Biochemist: One target residue catches my eye first: a tyrosine exposed on a helix, with two acidic residues close by. The target is the chromosome partition protein Smc from Pseudovibrio, perhaps one domain of it, and the binder is a 75-residue miniprotein.
Target sequence: MEKKHKLPAKDVTKYGKLMSDKAGIEKTYMALVEGEPKLLKINSDIDKAEKALKTLSKAQNEYIKAHDLVAKISKGMKDLEDGAGGDKKKLWGHEKYQKLRQHLDAAKTSYDAAEKKITQVAALEKQVAQFQEHYQKERDKIAKSYGVTLTTDTKSLVVLMGKTAEMSMVIG
Starting binder sequence: MRYEVTFRLFRRGERYIGLGRVRNLDDPSEGESRLRIEIPAKDVPTAPALFEAIKAVVERNIDRIVDSRYAEFRI

Co-folded model of the target and the binder:
Amino acid sequence: MEKKHKLPAKDVTKYGKLMSDKAGIEKTYMALVEGEPKLLKINSDIDKAEKALKTLSKAQNEYIKAHDLVAKISKGMKDLEDGAGGDKKKLWGHEKYQKLRQHLDAAKTSYDAAEKKITQVAALEKQVAQFQEHYQKERDKIAKSYGVTLTTDTKSLVVLMGKTAEMSMVIG
Amino acid sequence: MRYEVTFRLFRRGERYIGLGRVRNLDDPSEGESRLRIEIPAKDVPTAPALFEAIKAVVERNIDRIVDSRYAEFRI
């Protein structure tokens, strides 16, 4: 900040140069901090985890689709069972019902695969968050050794939108 | 009858999507039921609020969910 009213013009210019030189020195120190081999390694681990997470980014859509398919087939079978008064033996020769039974088995297999994939996505999200936290701690530690005061970084490293969560309850 | 209800929850834009499965703990031979719940995120700003909103829908509708094997709820 320029010191007004008590400084000649040359002193105002000298103060501005000192502030510019200070900012340049700080950038140099931060470049050294971020170039530390430990931070480069953690950043590489983050990049690997984020790349793996993007490869699994479709897992949520696949899970929703697989869940809905099992649900639709199960409901279609239930509707036919209700139409037969609940007597599944009356549906033994029913072509549509028997096709739904076959499709249900395939849909359940696809659901199990999608469930496994969505579990992997949740694990990767947690791993990325842990690596990001580790990076910040090490960056702050290294920067402190250079005497650099860090401003808060809002760096949200990429986080999967629509985070996956589980809950369960017992009714009754 | 005791039912175990398990959800996976996703945020899609301004709404949460909950995909649930229902199992009868007292009669394992009963087929599994499923449900879908959509809730505006603005109405459930915290995880406890989201849980209670889902629980309320399930408790109110559990017989219908099981009887139909699948139900959808848009709040």
Which residue is that, and what surrounds it?

Structural biologist: It is target Y111, with D112 and E115 beside it. Nearby helices add Y63, I64, H67, V70 and A71, and a target strand runs from A165 to I171. The binder's strand 1 pairs with that strand, its strands 2 and 3 face the helices, and its helix 1 covers M167, M169 and I171. Everything here, complexes and binding effects alike, is predicted from structure; nothing has been measured.

Biochemist: The starting design is the first reference. Position 9 lies in strand 1 of the binder. Is the L9I variant a stronger or weaker binder than the reference?

Structural biologist: Stronger, by prediction, so L9I is carried forward. L9 pairs backbone to backbone with target A165 and rests on A165 and M167, and I9 does the same. Elsewhere, binder F51 loses M169 and E59 loses I171. The contacts don't explain the gain.

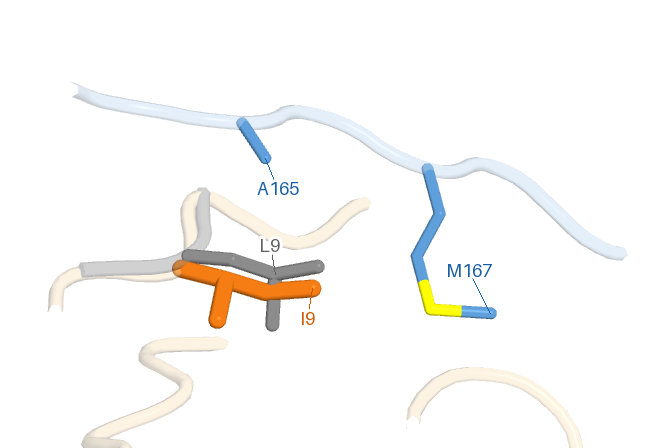
L9I, with the old side chain in gray, the new one in orange and target residues A165 and M167 in blue. Throughout, dashed lines are the polar contacts of just the one model drawn; the text counts only contacts that most of the models share.

Biochemist: Next, four edits together: R12Y+R34L+K55Y+R69Q. How would they change the binder's engagement with the target?

Structural biologist: They are predicted to weaken it greatly, and the reference stands. In the reference, binder R12 hydrogen-bonds to target Q60 and N61, R34 lies over H67, V70, A71 and Y111, K55 touches M169, and R69 pairs with E81 while resting on S74 and K78. The edited complex has no reliable modelled arrangement, so its new contacts can't be read. Losing the positive charge that faces E81 may contribute, but no edit is isolated.

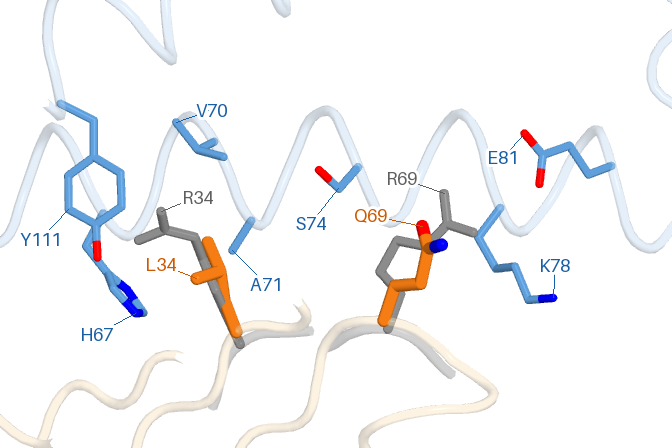
R34L and R69Q, with target residues H67, V70, A71, S74, K78, E81 and Y111.

Biochemist: Position 5 is also in strand 1. I'd like to know whether V5M improves the binder's affinity for the target.

Structural biologist: No, predicted affinity is steady, and the reference is unchanged. V5 pairs through its backbone with target M169 and packs against that residue's side chain. M5 keeps both contacts. Both side chains are apolar, which probably suits a methionine neighbor equally well.

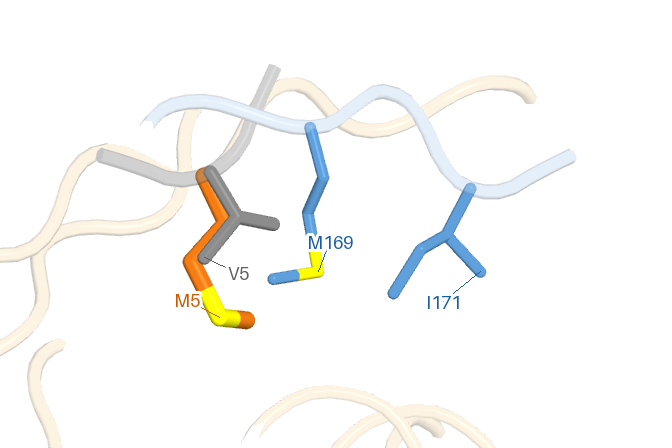
V5M, with target residues M169 and I171.

Biochemist: Now R8H+R11P+E32D+R34F. Is this design a stronger or weaker binder than the reference?

Structural biologist: Stronger, the predictions say, and all four edits are carried forward. R8 has salt bridges to target E115 and E166 and a hydrogen bond to T119; H8 keeps a hydrogen bond to E166 and packs on Y63, E115, I118 and E166. P11 settles on G162, where R11 makes only slight contact. Position 32 goes from no steady contact to a faint one with S74. F34 keeps R34's contacts with H67, V70, A71 and Y111 and adds S74. Binder R21 trades its hydrogen bond to Y111 for a salt bridge to E115. An aromatic ring plausibly suits the apolar surface under position 34, but the credit can't be divided.

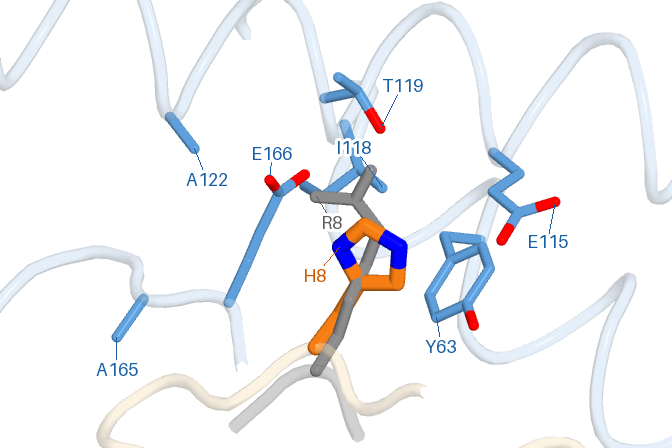
R8H, with target residues Y63, E115, I118, T119, A122, A165 and E166.

Biochemist: What about H8R+I9L+R21E+Y70P, which puts the earlier residues back at 8 and 9? How would it change engagement?

Structural biologist: Engagement is predicted to weaken greatly, so the reference stays. There, H8 packs around target Y63, E115, I118 and E166, I9 pairs with A165, R21 forms salt bridges with D112 and E115, and Y70 covers A71 and K75. With the edits, the model settles on no dependable complex. Proline is smaller than tyrosine and has no aromatic ring, so lost cover at position 70 may matter, though the group doesn't show which edit does the harm.

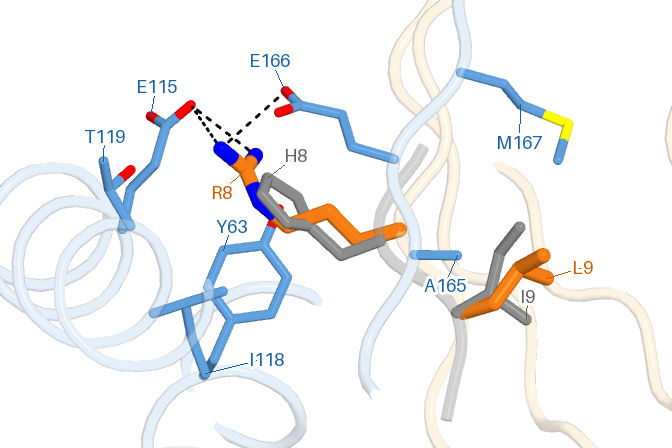
H8R and I9L, with target residues Y63, E115, I118, T119, A165, E166 and M167.

Biochemist: Consider E4F+Y16I+F34D+I54K. Does this combination improve affinity for the target?

Structural biologist: No, affinity is predicted to drop a long way, and the reference holds. Binder E4 only grazes target M169, and Y16 has no steady contact. F34, however, covers H67, V70, A71, S74 and Y111, and I54 sits on M167. The edited complex can't be placed with confidence. F34D and I54K both put charge where an apolar side chain was packing, a likely cause, though neither is tested alone.

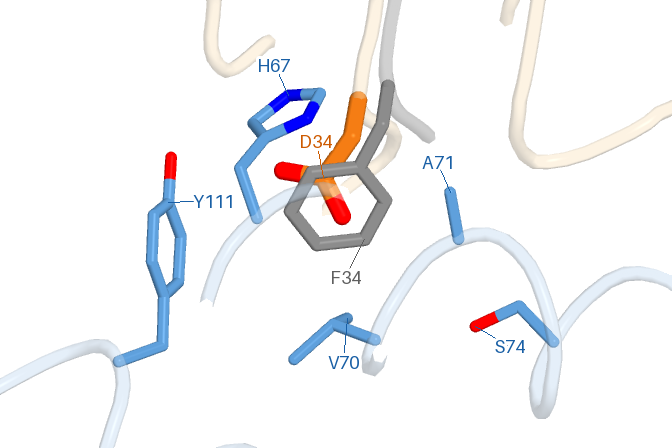
F34D, with target residues H67, V70, A71, S74 and Y111.

Biochemist: K55 is on helix 1 of the binder. Is the K55E variant stronger or weaker than the reference?

Structural biologist: Neither; it is predicted to be about on par, and the reference is kept. K55 packs on target M169, and so does E55. Reversing the charge probably matters little because the residue it touches is uncharged.

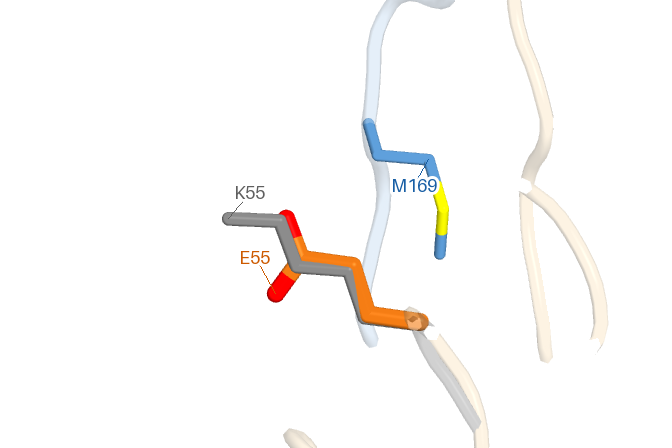
K55E, with target residue M169.

Biochemist: Position 7 is in the middle of the strand pairing. How would F7V change engagement?

Structural biologist: It is predicted to strengthen engagement, and V7 joins the reference. F7 pairs backbone to backbone with target M167 and packs on M167 and M169. V7 keeps the pairing and the M167 contact but gives up M169, while binder E59 gains I171. The smaller side chain does better with less contact of its own, and the contacts don't say why.

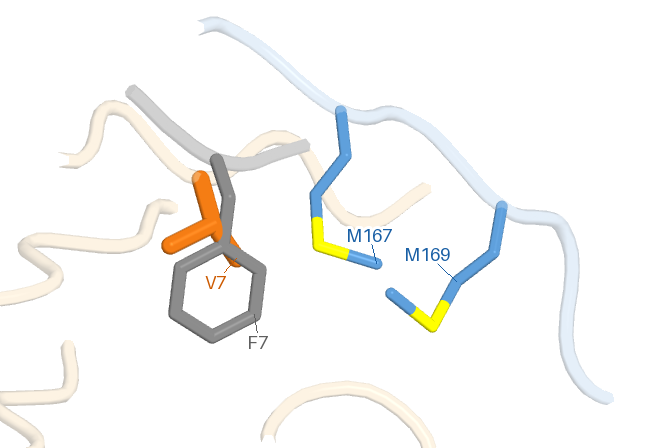
F7V, with target residues M167 and M169.

Biochemist: G20 is in strand 2 of the binder, with no side chain to speak of. Does G20Y improve affinity?

Structural biologist: No, it is predicted to cut affinity severely, and the reference stands. G20 makes a hydrogen bond to target H67 through its backbone. With Y20, no trustworthy complex emerges. This is a single edit, so the loss belongs to it; the likely reason is that a large ring doesn't fit where glycine lies close to the target.

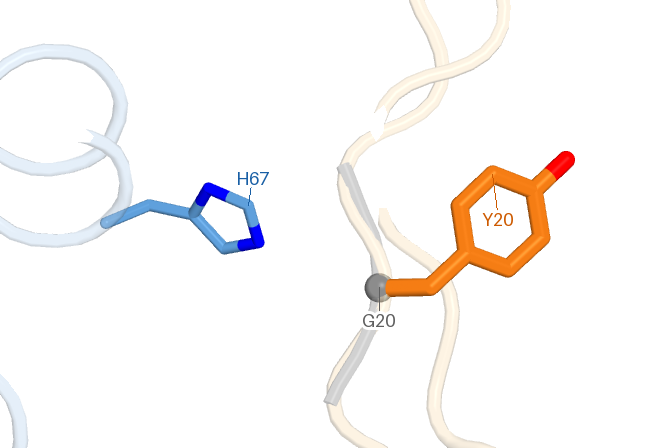
G20Y, with target residue H67.

Biochemist: Then T6I+H8L+F10T+F34W. Stronger or weaker than the reference?

Structural biologist: Weaker, by prediction, and the reference remains. I6 still packs on target E166. L8 keeps H8's packing on Y63, I118 and E166 but loses hydrogen bonds to Y63, T119 and E166. T10 gains hydrogen bonds to Q60 and T164 but leaves I64. W34 keeps most of F34's surface and swaps packing on S74 for a hydrogen bond. Elsewhere, R21 leaves Y111, and V58 and E59 leave I171. Leucine can't replace histidine's polar contacts, which may be part of the cost.

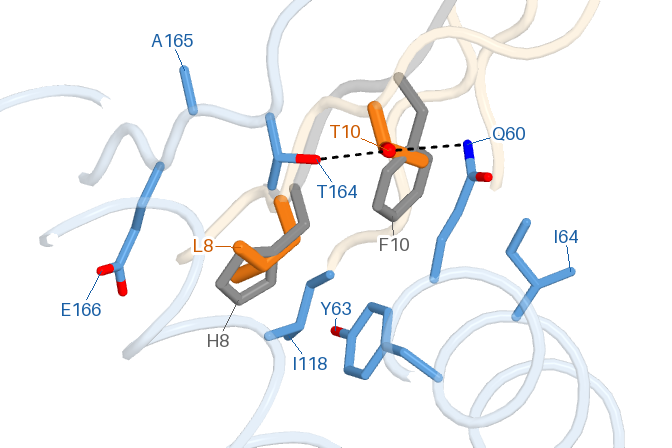
H8L and F10T, with target residues Q60, Y63, I64, I118, T164, A165 and E166.

Biochemist: Position 8 comes up again in H8Y+P11Y+R21E+F51D. How does engagement change?

Structural biologist: It is predicted to stay about the same, so the reference is kept. Y8 packs on target Y63, E115, I118 and E166 and hydrogen-bonds to E115 and T119. Y11 moves from G162 to L160 and M161. E21 exchanges R21's salt bridge with E115 for one with K108, though it now sits near E115, a like charge. D51 gives up nearly all of F51's packing on L160, A165 and M167, and V7 loses M167. Gains and losses may simply offset.

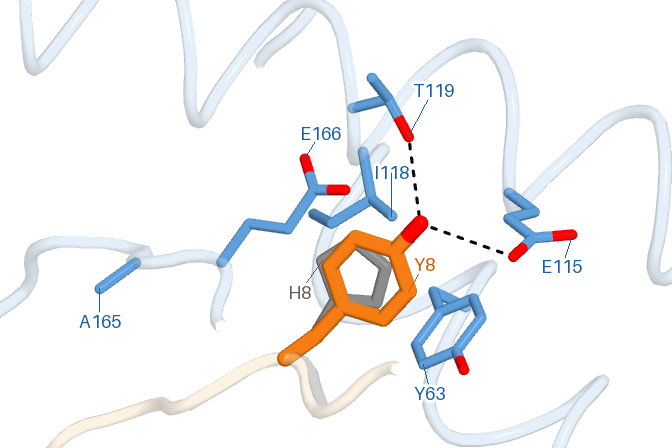
H8Y, with target residues Y63, E115, I118, T119, A165 and E166.

Biochemist: E59 is on helix 1. Does E59R by itself improve affinity?

Structural biologist: No, affinity is predicted to drop, and the reference stays. E59 packs on target I171, whereas R59 turns to M169. Binder K55 gains M167 and M169, while V7 loses M167 and V58 loses I171. That is a trade, and the contacts don't settle why it comes out worse.

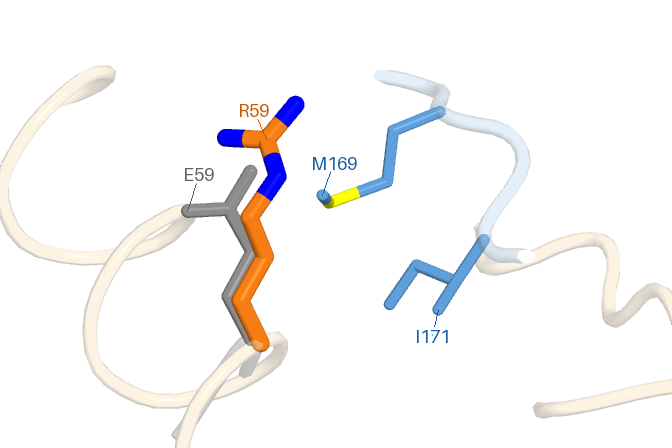
E59R, with target residues M169 and I171.

Biochemist: Next is V5T+F10L+F34T+R69Q. Is it stronger or weaker than the reference?

Structural biologist: Weaker, the predictions say, and the reference stands. T5 keeps the pairing and packing with target M169. L10 holds Q60 and I64 and adds I118 and T164. T34 keeps only H67 of F34's contacts, and Q69 loses S74 and K78. A new salt bridge from binder R36 to D68 doesn't rescue the group. Threonine is probably too small to cover the surface F34 fills, though other edits may share the blame.

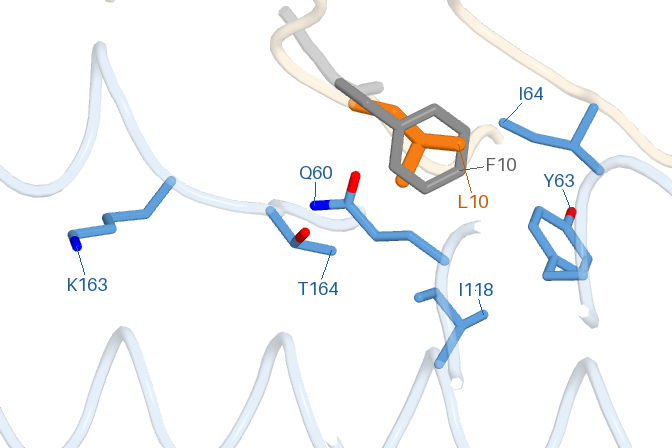
F10L, with target residues Q60, Y63, I64, I118, K163 and T164.

Biochemist: E59R returns in T6V+R12Q+F51M+E59R. How would this set change engagement?

Structural biologist: It is predicted to strengthen engagement, and all four edits enter the reference. V6 still packs on target E166, Q12 loses R12's hydrogen bond to N61, M51 keeps M167 but leaves L160 and A165, and R59 packs on M169. Elsewhere, L19 gains a backbone hydrogen bond to Y63, R23 a salt bridge to D112, and D32 a contact with K108. The new pairing of opposite charges may help. E59R alone was predicted to be weaker, so its effect seems to depend on its companions.

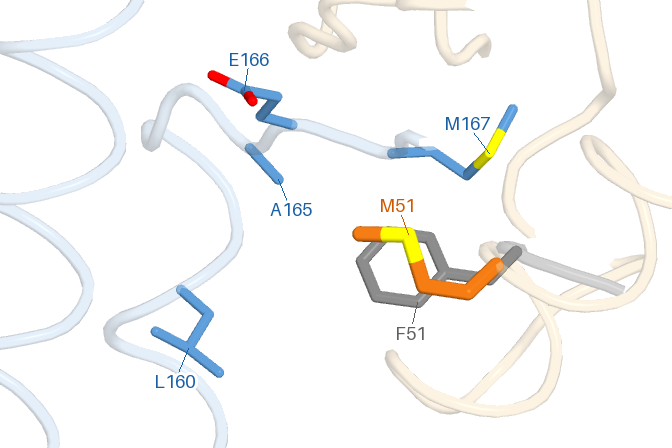
F51M, with target residues L160, A165, E166 and M167.

Biochemist: Now V7T+L19F+M51F+R59L. Does it improve affinity?

Structural biologist: No, a drop is predicted, and the reference is unchanged. T7 keeps the backbone pairing with target M167 but not the packing. F19 still covers Y63, I64 and H67 but loses the backbone hydrogen bond to Y63. F51 adds A165, and L59 moves to I171. Binder H8 exchanges T119 and E166 for E115, and R23 loses its salt bridge to D112. That lost charge pair may contribute, but nothing here isolates it.

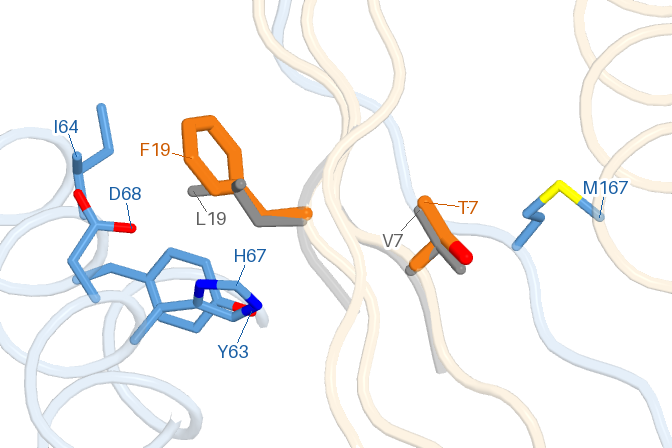
L19F and V7T, with target residues Y63, I64, H67, D68 and M167.

Biochemist: Strand 2 changes twice in L19S+R21F+L35Q+K55L. Stronger or weaker?

Structural biologist: Far weaker, by prediction, and the reference holds. There, L19 packs on target Y63, I64 and H67, R21 packs on Y111 and pairs with E115, L35 hydrogen-bonds to H67 through its backbone, and K55 rests on M167 and M169. The edited complex has no dependable model. Serine is small and polar for L19's place, and phenylalanine can't pair with E115; either could matter.

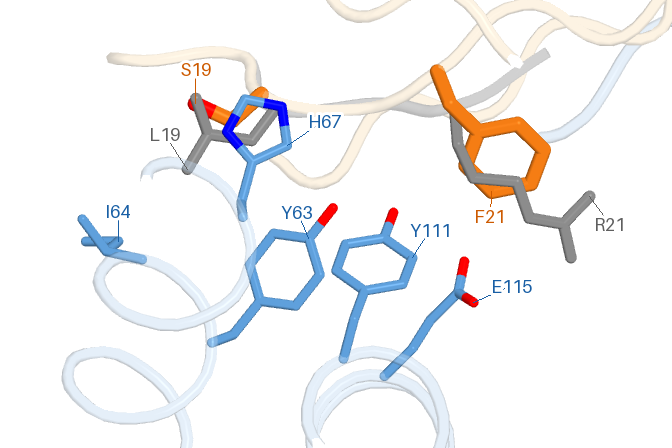
L19S and R21F, with target residues Y63, I64, H67, Y111 and E115.

Biochemist: Those two positions also change in V5N+L19Y+R21W+R69Q. How is engagement affected?

Structural biologist: It is predicted to weaken greatly, leaving the reference in place. N5 keeps V5's contacts with target M169. Y19 keeps L19's packing but not its backbone hydrogen bond to Y63. W21 stays on Y111 and hydrogen-bonds to E115 without a salt bridge. Q69 keeps K78 but loses S74 and the salt bridge to E81, and R23 loses D112. Three pairings of opposite charge disappear together, a plausible reason for so large a fall.

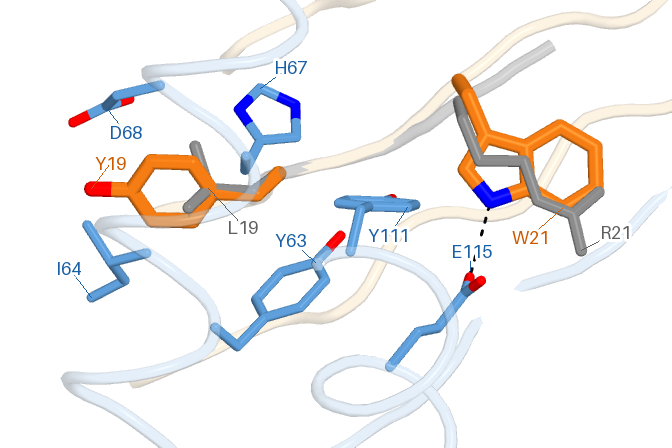
L19Y and R21W, with target residues Y63, I64, H67, D68, Y111 and E115.

Biochemist: And E4I+F34H+K55M+S68E: does affinity improve?

Structural biologist: No, a large drop is predicted, and the reference stands. H34 keeps target H67, V70, A71 and Y111 but loses S74. M55 packs as K55 does, while I4 and E68 make only slight contacts. R23 loses its salt bridge to D112, and D32 leaves K108. Histidine is smaller and more polar than phenylalanine, but these modest changes don't fully explain the size of the drop.

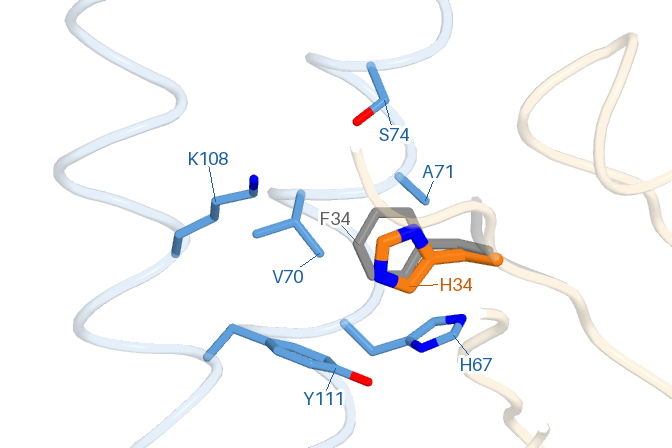
F34H, with target residues H67, V70, A71, S74, K108 and Y111.

Biochemist: Which design is the best overall, then?

Structural biologist: The one that took in T6V+R12Q+F51M+E59R, on top of L9I, R8H+R11P+E32D+R34F and F7V. It is predicted to bind far better than the starting design.
Final binder sequence: MRYEVVVHIFPQGERYIGLGRVRNLDDPSEGDSFLRIEIPAKDVPTAPALMEAIKAVVRRNIDRIVDSRYAEFRI

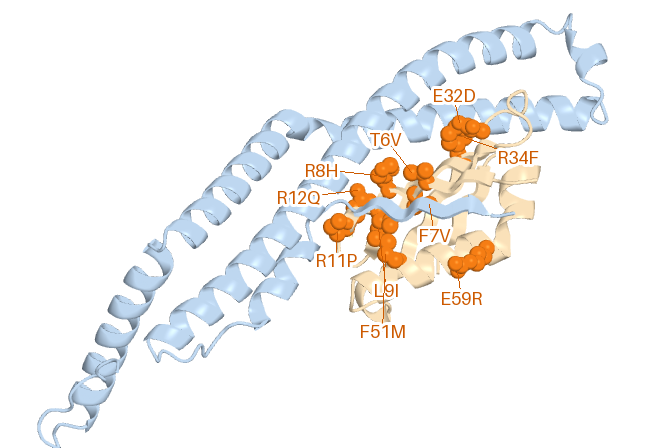
The whole final complex, with the target in pale blue, the binder in pale orange and the side chains that differ from the start as orange spheres.

Biochemist: So what does this target want from a binder?

Structural biologist: The predictions favor a strand paired with target A165 to I171 through binder positions 3, 5, 7 and 9. Position 9 prefers isoleucine to leucine and position 7 valine to phenylalanine, both shown by single edits, while position 5 accepts valine or methionine.

Against the helices, position 34 appears to want a phenylalanine over V70, A71 and Y111. Leucine, aspartate, tryptophan, threonine and histidine all came in losing groups, though never alone. Leucine at 19 looks similarly useful, with the same doubt. Position 8 seems to favor a side chain that can both pack and hydrogen-bond, such as histidine.

Arginines at 21, 23 and 69 can pair with E115, D112 and E81. Every group with R69Q lost, but R21E appeared in a group that held level, so the case at 21 is less firm. On helix 1, apolar residues at 51, 54 and 62 suit the methionines and I171, position 55 tolerates a reversed charge, and arginine at 59 depends on its surroundings.

As for what to avoid, the clearest case is bulk at G20. Charge at position 34 is a likely second.